# Editing a nanobody against a DUF3783 protein

The surface covered by this nanobody was largely helical, with adjoining strands and loops, and mixed nonpolar patches with charged side chains. It belonged to a DUF3783 domain-containing protein from Lachnospiraceae. All structures and binding effects described here were computed rather than measured, and may be mistaken.

Target sequence: MEQSKILLYNLKSAKGSKIEKLCKRLSIEVKHVVEEEYLNSIGNLAGTLEKKEDNQLNGRTEEAFQDEMFIMVNFTDSLLDQFLKEYRKTHIDSVSLRAIMTPNNQVWNSYELYHELCRERDAMKAFE

Starting nanobody: EVQLVESGGGLVQAGGSLRLSCVASGIPIASVSLAWYRQPPGNERDWVATISSTRIGYADSVKGRFTVSRDNAKNTLYLQMNSLEPEDTATYYCWDNFFLIWGQGTLVTVSS

A model of the two together, with the target as the first chain:
């Protein structure tokens, strides 16, 4: 069986600790992603893709985002339902930037996924 | 209240076509990421396709045969399935990433 994993961004707070505790109860591996890893593909951070060498690190100009975000990796249907139910049941404050890793988005880096999720969040605010 | 309701499934012969619909309530589908997943009998749900305001993606197994689209006026997501194969037999689900909800599913059976 593939190990279920969650990638956490900017969640070293009390909220983050509650999420980690929930993940531990559900046998979900937790990785805190740091700014230095944001240019790596999501799949590389999740352990499903090989890291590609990037000797052009001194060309990076995008500032690290500070918003809370998490990415669910290798969640079965039942685990996803259980995680969401327990999340709500334990009264953990929400994280608006959330995604499931897919074969399509696993090749994106954290900046690309972050910007996509922000667009969705902002569109929902305008809809309300 | 947020809801996703799929329809359009049925029995079709190999090589045939079907169009699935997912009607959304409480979600502005023009601006959010929606996806199709499918669950073959006795298996986990597999990702099929995603459409957002800027991107469309497909699983390798369906590229060139399936097309995802939306009708913003009807708040409806579509999955056009062509050249269907028996391996496409599954219950097809609509998924919303923002609310993390599934529809109830619509069954597609492809006979040889």
């Amino acid at each position: 069986m593939e190990q279920s994993k969650i990638l956490l961004y900017n969640l070293k707070s009390a909220k983050g600790s509650k999420i980690e505790k929930l993940c531990k109860r559900l046998s979900i591996e937790v990785k805190h992603v740091v700014e230095e890893e944001y240019l790596n593909s999501i799949g590389n951070l999740a352990g499903t893709l090989e890291k590609k060498e990037d000797n052009q690190l001194n060309g990076r100009t995008e500032e690290a985002f500070q918003d809370e975000m998490f990415i669910m990796v290798n969640f079965t249907d039942s685990l996803l339902d259980q995680f969401l139910k327990e999340y709500r049941k334990t009264h953990i404050d929400s994280v608006s930037l959330r995604a499931i890793m897919t074969p399509n988005n696993q090749v994106w880096n954290s900046y690309e996924l972050y910007h996509e999720l922000c667009r969705e969040r902002d569109a929902m605010k305008a809809f309300e | 209240e947020v809801q996703l309701v799929e329809s359009g499934g049925g029995l079709v012969q190999a090589g045939g076509s079907l169009r699935l619909s997912c009607v959304a309530s409480g979600i502005p589908i023009a601006s959010v990421s929606l996806a199709w997943y499918r669950q073959p009998p006795g298996n986990e749900r597999d990702w099929v396709a995603t459409i957002s305001s800027t991107r469309i993606g497909y699983a390798d197994s369906v590229k060139g045969r399936f097309t995802v689209s939306r009708d913003n006026a009807k708040n409806t997501l579509y999955l056009q399935m062509n050249s269907l194969e028996p391996e496409d037999t599954a219950t097809y689900y609509c998924w919303d990433n923002f609310f993390l909800i599934w529809g109830q599913g619509t069954l597609v059976t492809v006979s040889s």

The nanobody's first binding loop, CDR1, lay against target A123, M124 and F127. CDR2 met target W108, E116 and R119, while CDR3 bonded to the backbone of target R98 and covered nearby nonpolar residues. Each design was made from and compared with the current lead, initially this starting sequence.

## Design 1: P28->S + S52->K

P28->S + S52->K was computed to be strongly unfavorable. Binder P28 had rested on target M124 and F127, and binder S52 had hydrogen-bonded to target E116. Lysine could in principle pair with that glutamate, but the variant had no reliable placement in which to check this.

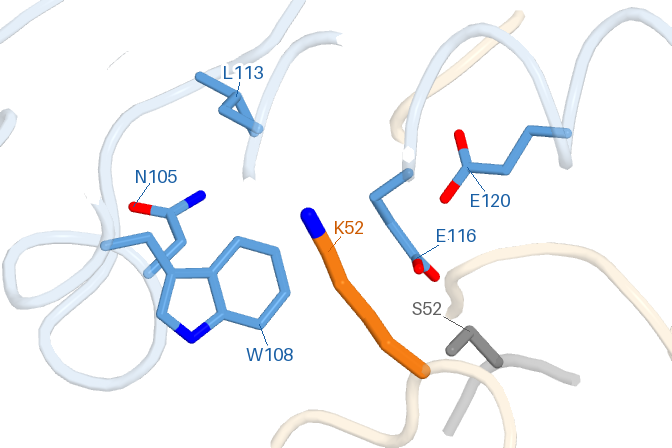
S52->K beside target W108, E116 and E120, with the old side chain gray, the new one orange and target residues blue. Here and below, any dashes link polar atoms that lie close in one sampled model; the text follows the consensus of the predictions, so the two can differ.

## Design 2: S33->V + R55->Y + F98->L + L100->E

S33->V + R55->Y + F98->L + L100->E came out far behind in the prediction. Binder L100 had nestled against target M72, L84 and R98, a largely nonpolar site where burying a carboxylate could be costly. With an uncertain pose and simultaneous edits, that remained only a possible cause.

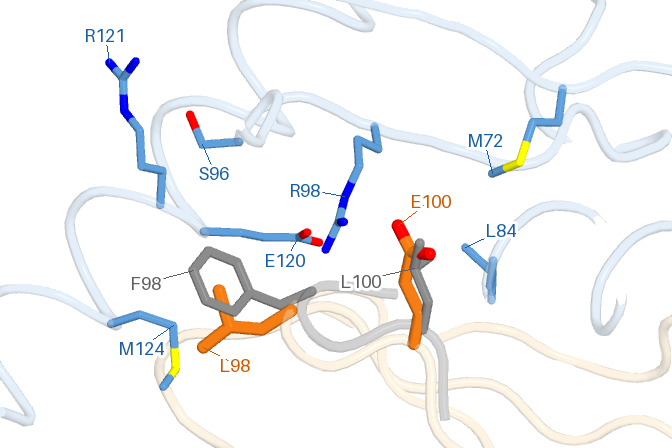
F98->L + L100->E overlaid on the earlier pose, near target M72, L84, R98 and M124.

## Design 3: G26->L + T54->G

G26->L + T54->G was expected to reduce affinity. Binder T54 had hydrogen-bonded to target E116 and leaned on target R119, whereas glycine made no lasting contact. Binder position 26 only grazed the target either way. New hydrogen bonds, from binder S33 to target E116 and binder S53 to target R119, apparently did not compensate.

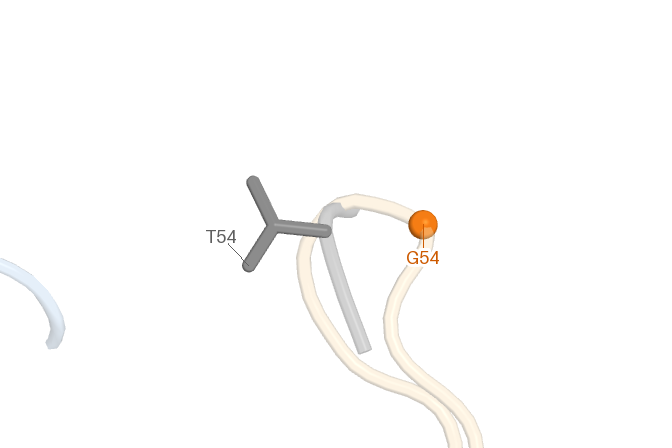
T54->G with the old binder overlaid on the new pose and no target residue near enough to draw.

## Design 4: S31->G + G57->L

In the prediction, S31->G + G57->L came out behind. Binder S31 had touched target A123, and binder G57 had skimmed target N104. Glycine may have loosened CDR1, or leucine crowded CDR2, but the modelled complex was too uncertain to tell.

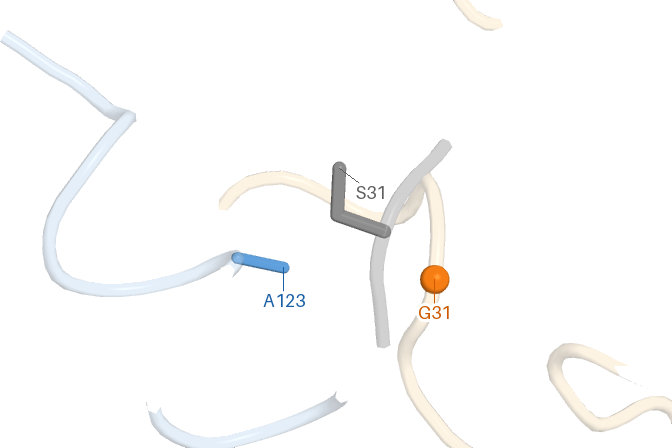
S31->G beside target A123.

## Design 5: T54->I + F98->T

T54->I + F98->T was expected to reduce affinity sharply. Isoleucine removed a hydroxyl near target E116, while threonine replaced the ring that had lain against target R121 and M124. Either loss could have mattered, although the new contacts could not be established.

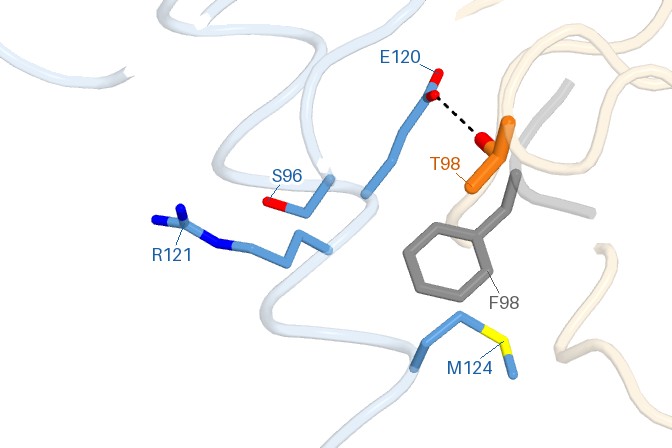
F98->T near target E120, R121 and M124.

## Design 6: V32->I + L100->V

V32->I + L100->V was computed to be highly unfavorable, and yielded no dependable pose. Both edits preserved nonpolar character, suggesting a problem of shape. Isoleucine added bulk where binder V32 had met target M124, and valine may have been too short to reach target M72 and L84.

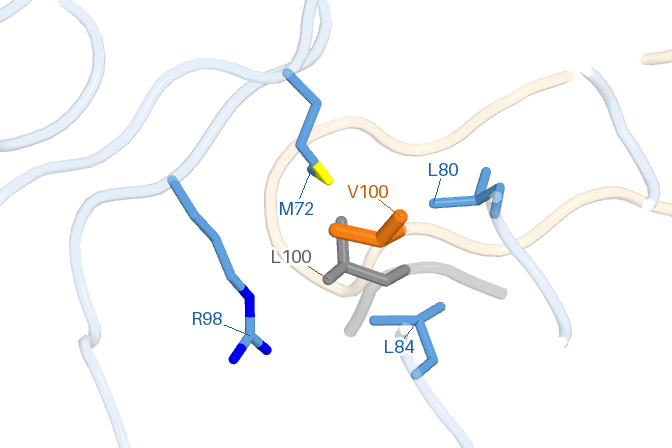
L100->V near target M72, L80, L84 and R98.

## Design 7: I27->V + P28->S + T54->S + G57->N

I27->V + P28->S + T54->S + G57->N fell far behind the current lead in the prediction. The serines replaced side chains that had packed against the target helix bearing R119, M124 and F127, whereas binder I27 and G57 had been peripheral. Lost packing was plausible, but no trustworthy structure supported it.

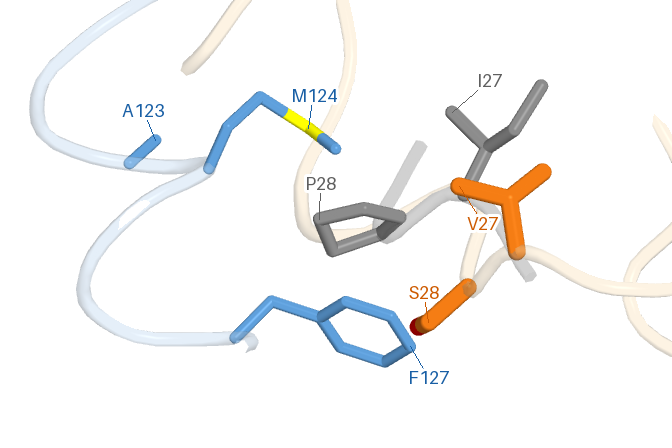
I27->V + P28->S near target A123, M124 and F127.

## Design 8: P28->T + N97->G

For P28->T + N97->G, the computed effect was strongly unfavorable. Binder N97 had hydrogen-bonded to the backbone of target R98, and glycine has no side chain to offer. Removing proline may also have relaxed CDR1 beside target M124 and F127. The variant's position remained unresolved.

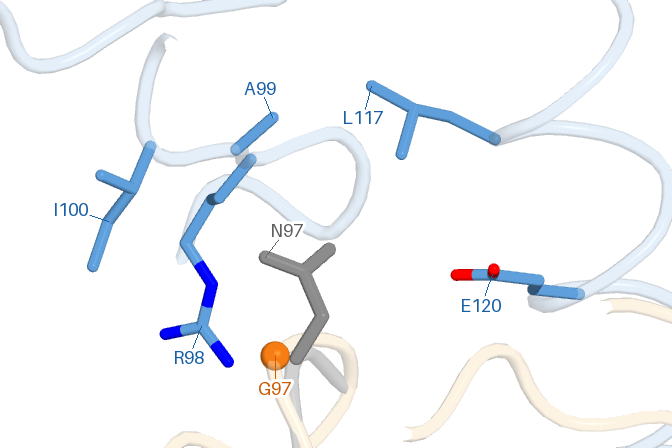
N97->G overlaid on the earlier pose, near target R98, A99 and E120.

## Design 9: S33->T + L100->S

S33->T + L100->S was expected to reduce affinity greatly. Binder S33 had bonded to target E120 through its backbone, which threonine could also do. Placing a small polar serine by target M72 and L84 therefore seemed the likelier problem, though the new arrangement was uncertain.

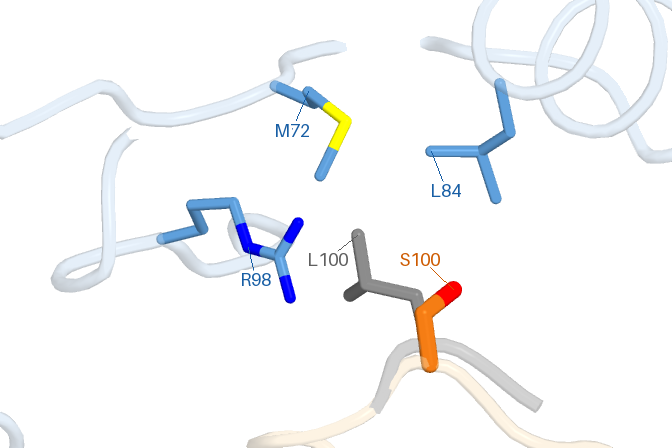
L100->S overlaid on the earlier pose, near target M72, L84 and R98.

## Design 10: I27->D + F99->L

The prediction put I27->D + F99->L far behind, without settling on a binding geometry. Aspartate introduced charge where binder I27 had brushed target F127, and leucine replaced a ring resting on target M124. Either might have disturbed this nonpolar patch.

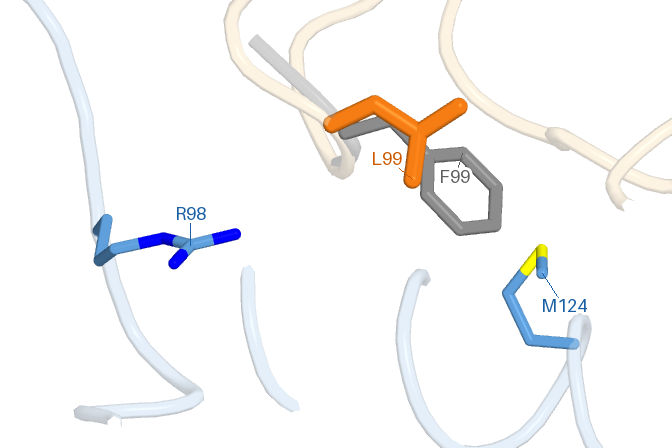
F99->L near target R98 and M124.

## Design 11: S52->D + R55->Y

S52->D + R55->Y was computed to be very unfavorable. Binder S52 had bonded to target E116, so aspartate may have brought like charges together. Tyrosine's effect beside target W108, where binder R55 had packed, could not be separated out, and no credible pose emerged.

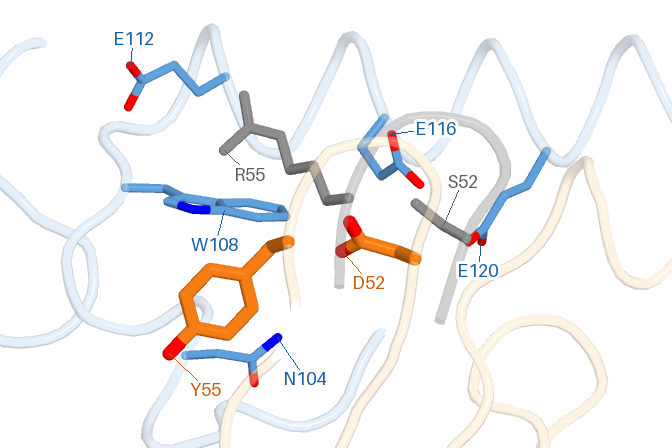
S52->D + R55->Y near target W108, E112 and E116.

## Design 12: F99->D + L100->E

A large reduction in affinity was expected from F99->D + L100->E. Adjacent acids replaced binder side chains that had covered target M124, M72 and L84. Stripping water from these charges would probably be costly, although their placement could not be determined.

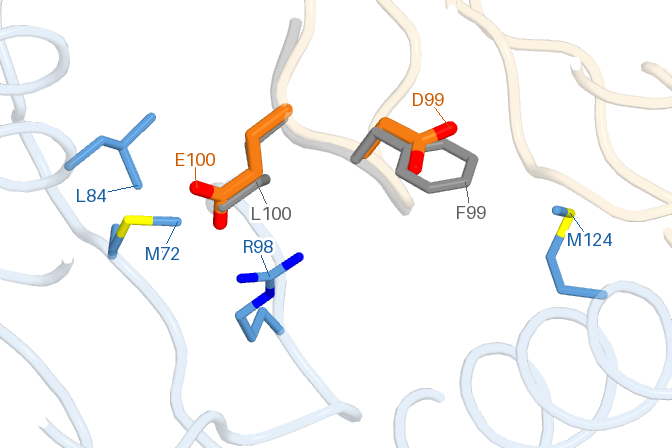
F99->D + L100->E overlaid on the earlier pose, near target M72, L84, R98 and M124.

## Design 13: S33->L + S52->T + G57->N + N97->R

S33->L + S52->T + G57->N + N97->R came out far behind in the prediction. Every edit enlarged a binder residue, including those bonded to target E120, E116 and R98. Crowding was a reasonable guess in the absence of a reliable complex. The starting nanobody remained the current lead.

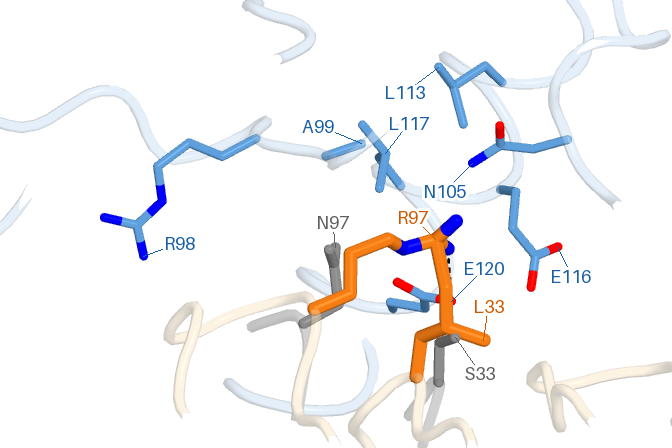
S33->L + N97->R near target R98, E116, L117 and E120.

## Design 14: S53->A + R55->Y + F98->Y + F99->D

S53->A + R55->Y + F98->Y + F99->D came out ahead in the prediction and became the current lead. Binder A53 packed against target R119, which serine had only grazed. Binder Y55 retained contact with target W108 and also reached target N104 and E116. Binder Y98 preserved phenylalanine's backbone bond and packing while adding target E120.

Binder D99, however, gave up target M124. Elsewhere, binder I27 settled against that methionine and binder T54 lost its packing on target R119. Broader packing may have outweighed the losses, but no single edit could be credited.

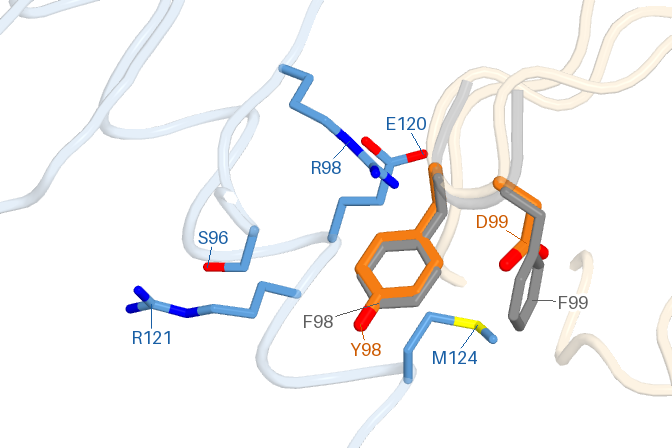
F98->Y + F99->D near target R98, E120, R121 and M124.

## Design 15: S31->N + Y55->R

S31->N + Y55->R was expected to enhance affinity, and both edits were carried forward. The restored binder R55 stayed against target W108 and traded tyrosine's other contacts for a salt bridge with target E116. Binder T54 regained its packing on target R119.

Binder N31 made only glancing contacts, losing the backbone bond to target R119 that serine had made in design 14. Charge pairing thus seemed the likelier source of the gain, suggesting that tyrosine had been a passenger in that design.

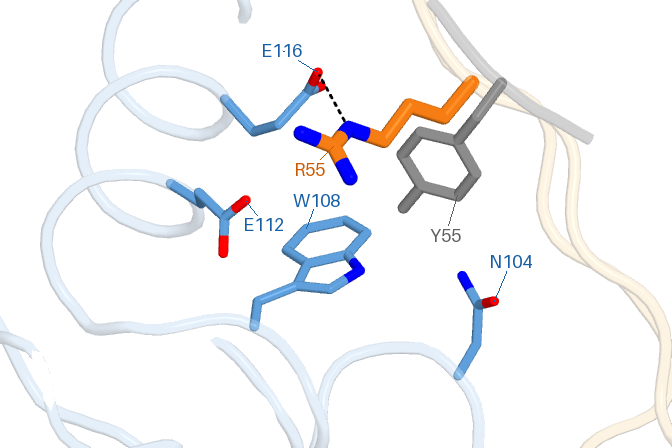
Y55->R near target N104, W108, E112 and E116.

## Design 16: I27->V + V32->T + S52->F + N97->R

I27->V + V32->T + S52->F + N97->R was computed to be strongly unfavorable. Binder N97 had bonded to both target E120 and the backbone of target R98, a spacing arginine might not match. Phenylalanine may have been too bulky beside target E116, and the CDR1 edits could have weakened packing on target M124. The pose was too doubtful to distinguish these explanations.

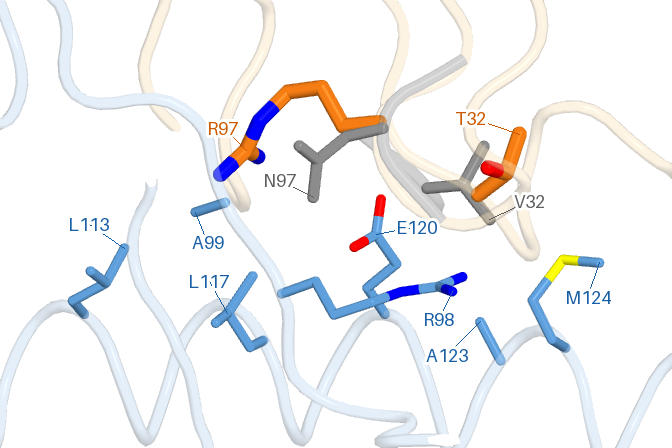
V32->T + N97->R overlaid on the earlier pose, near target R98, E120 and M124.

## Design 17: D99->F + L100->W

D99->F + L100->W came out behind in the prediction, leaving design 15 as the current lead. Binder F99 recovered packing on target M124, and binder W100 reached target M72, L80 and A99 as well as L84 and R98. Binder E44 lost its packing against target D77. These mostly expanded contacts did not explain the outcome.

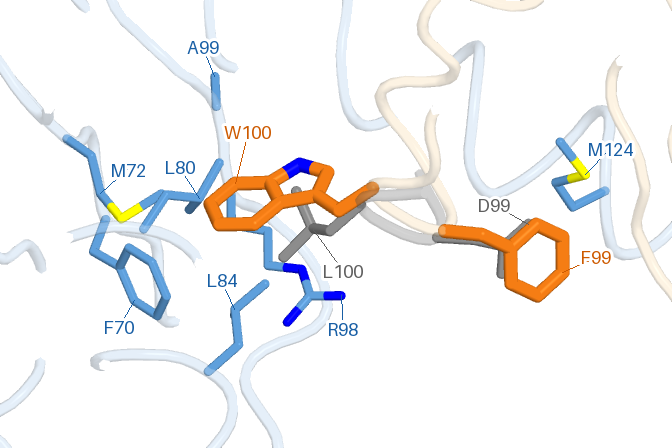
D99->F + L100->W near target M72, L80, L84, R98 and M124.

## Design 18: I29->V + S52->M

I29->V + S52->M was expected to enhance affinity greatly, and both edits were kept. Binder M52 exchanged serine's hydrogen bond to target E116 for packing against target W108 and E116, while binder R55 gained contact with target E112. Methionine's flexible, nonpolar chain may have fitted well along the tryptophan ring. Binder position 29 had no persistent target contact before or after, though an indirect contribution remained possible.

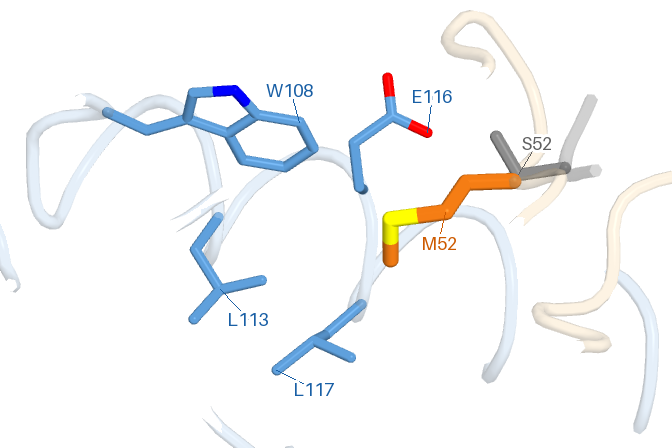
S52->M near target W108, L113, E116 and L117.

## The final design: I29->V + S31->N + S52->M + S53->A + F98->Y + F99->D

Design 18 was the best overall and came out far ahead of the starting nanobody in the prediction, with a confidently modelled interface.

Final nanobody: EVQLVESGGGLVQAGGSLRLSCVASGIPVANVSLAWYRQPPGNERDWVATIMATRIGYADSVKGRFTVSRDNAKNTLYLQMNSLEPEDTATYYCWDNYDLIWGQGTLVTVSS

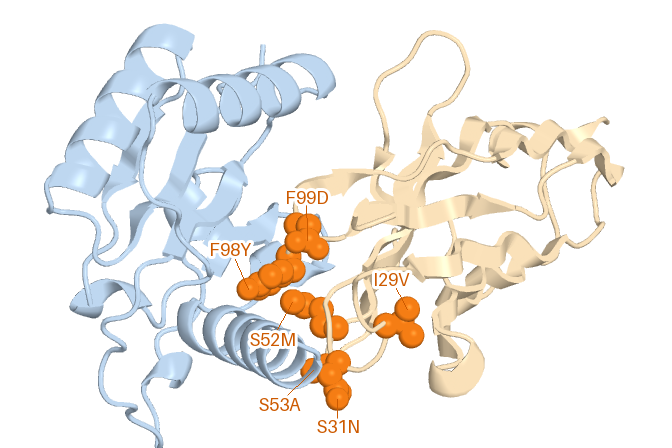
The final complex, with the target pale blue, the binder pale orange and side chains that differ from the start as orange spheres.

## What this target wants from a binder

The predictions favored a CDR2 that combined packing with positive charge. Binder M52 lay against target W108, binder R55 formed salt bridges with target E112 and E116, binder A53 met target R119, and binder T54 hydrogen-bonded to target E116. In CDR1, they favored nonpolar I27, P28 and V32 around target M124.

In CDR3, the favored arrangement had a compact hydrogen-bonding asparagine at 97, an aromatic ring at 98 over target M124, and leucine at 100 against target L84 and R98. Position 99 could carry aspartate when L100 was retained. Unedited binder residues completed the interface: W95 on target L80 and I100, W47 on target T102 to N104, and R45 paired with target D77.

The predictions disfavored designs that replaced binder P28, T54, N97 or L100, removed the ring at 98, or put lysine, aspartate, threonine or phenylalanine at 52. Because every edit came with others, these cautions applied more firmly to the combinations than to any one residue.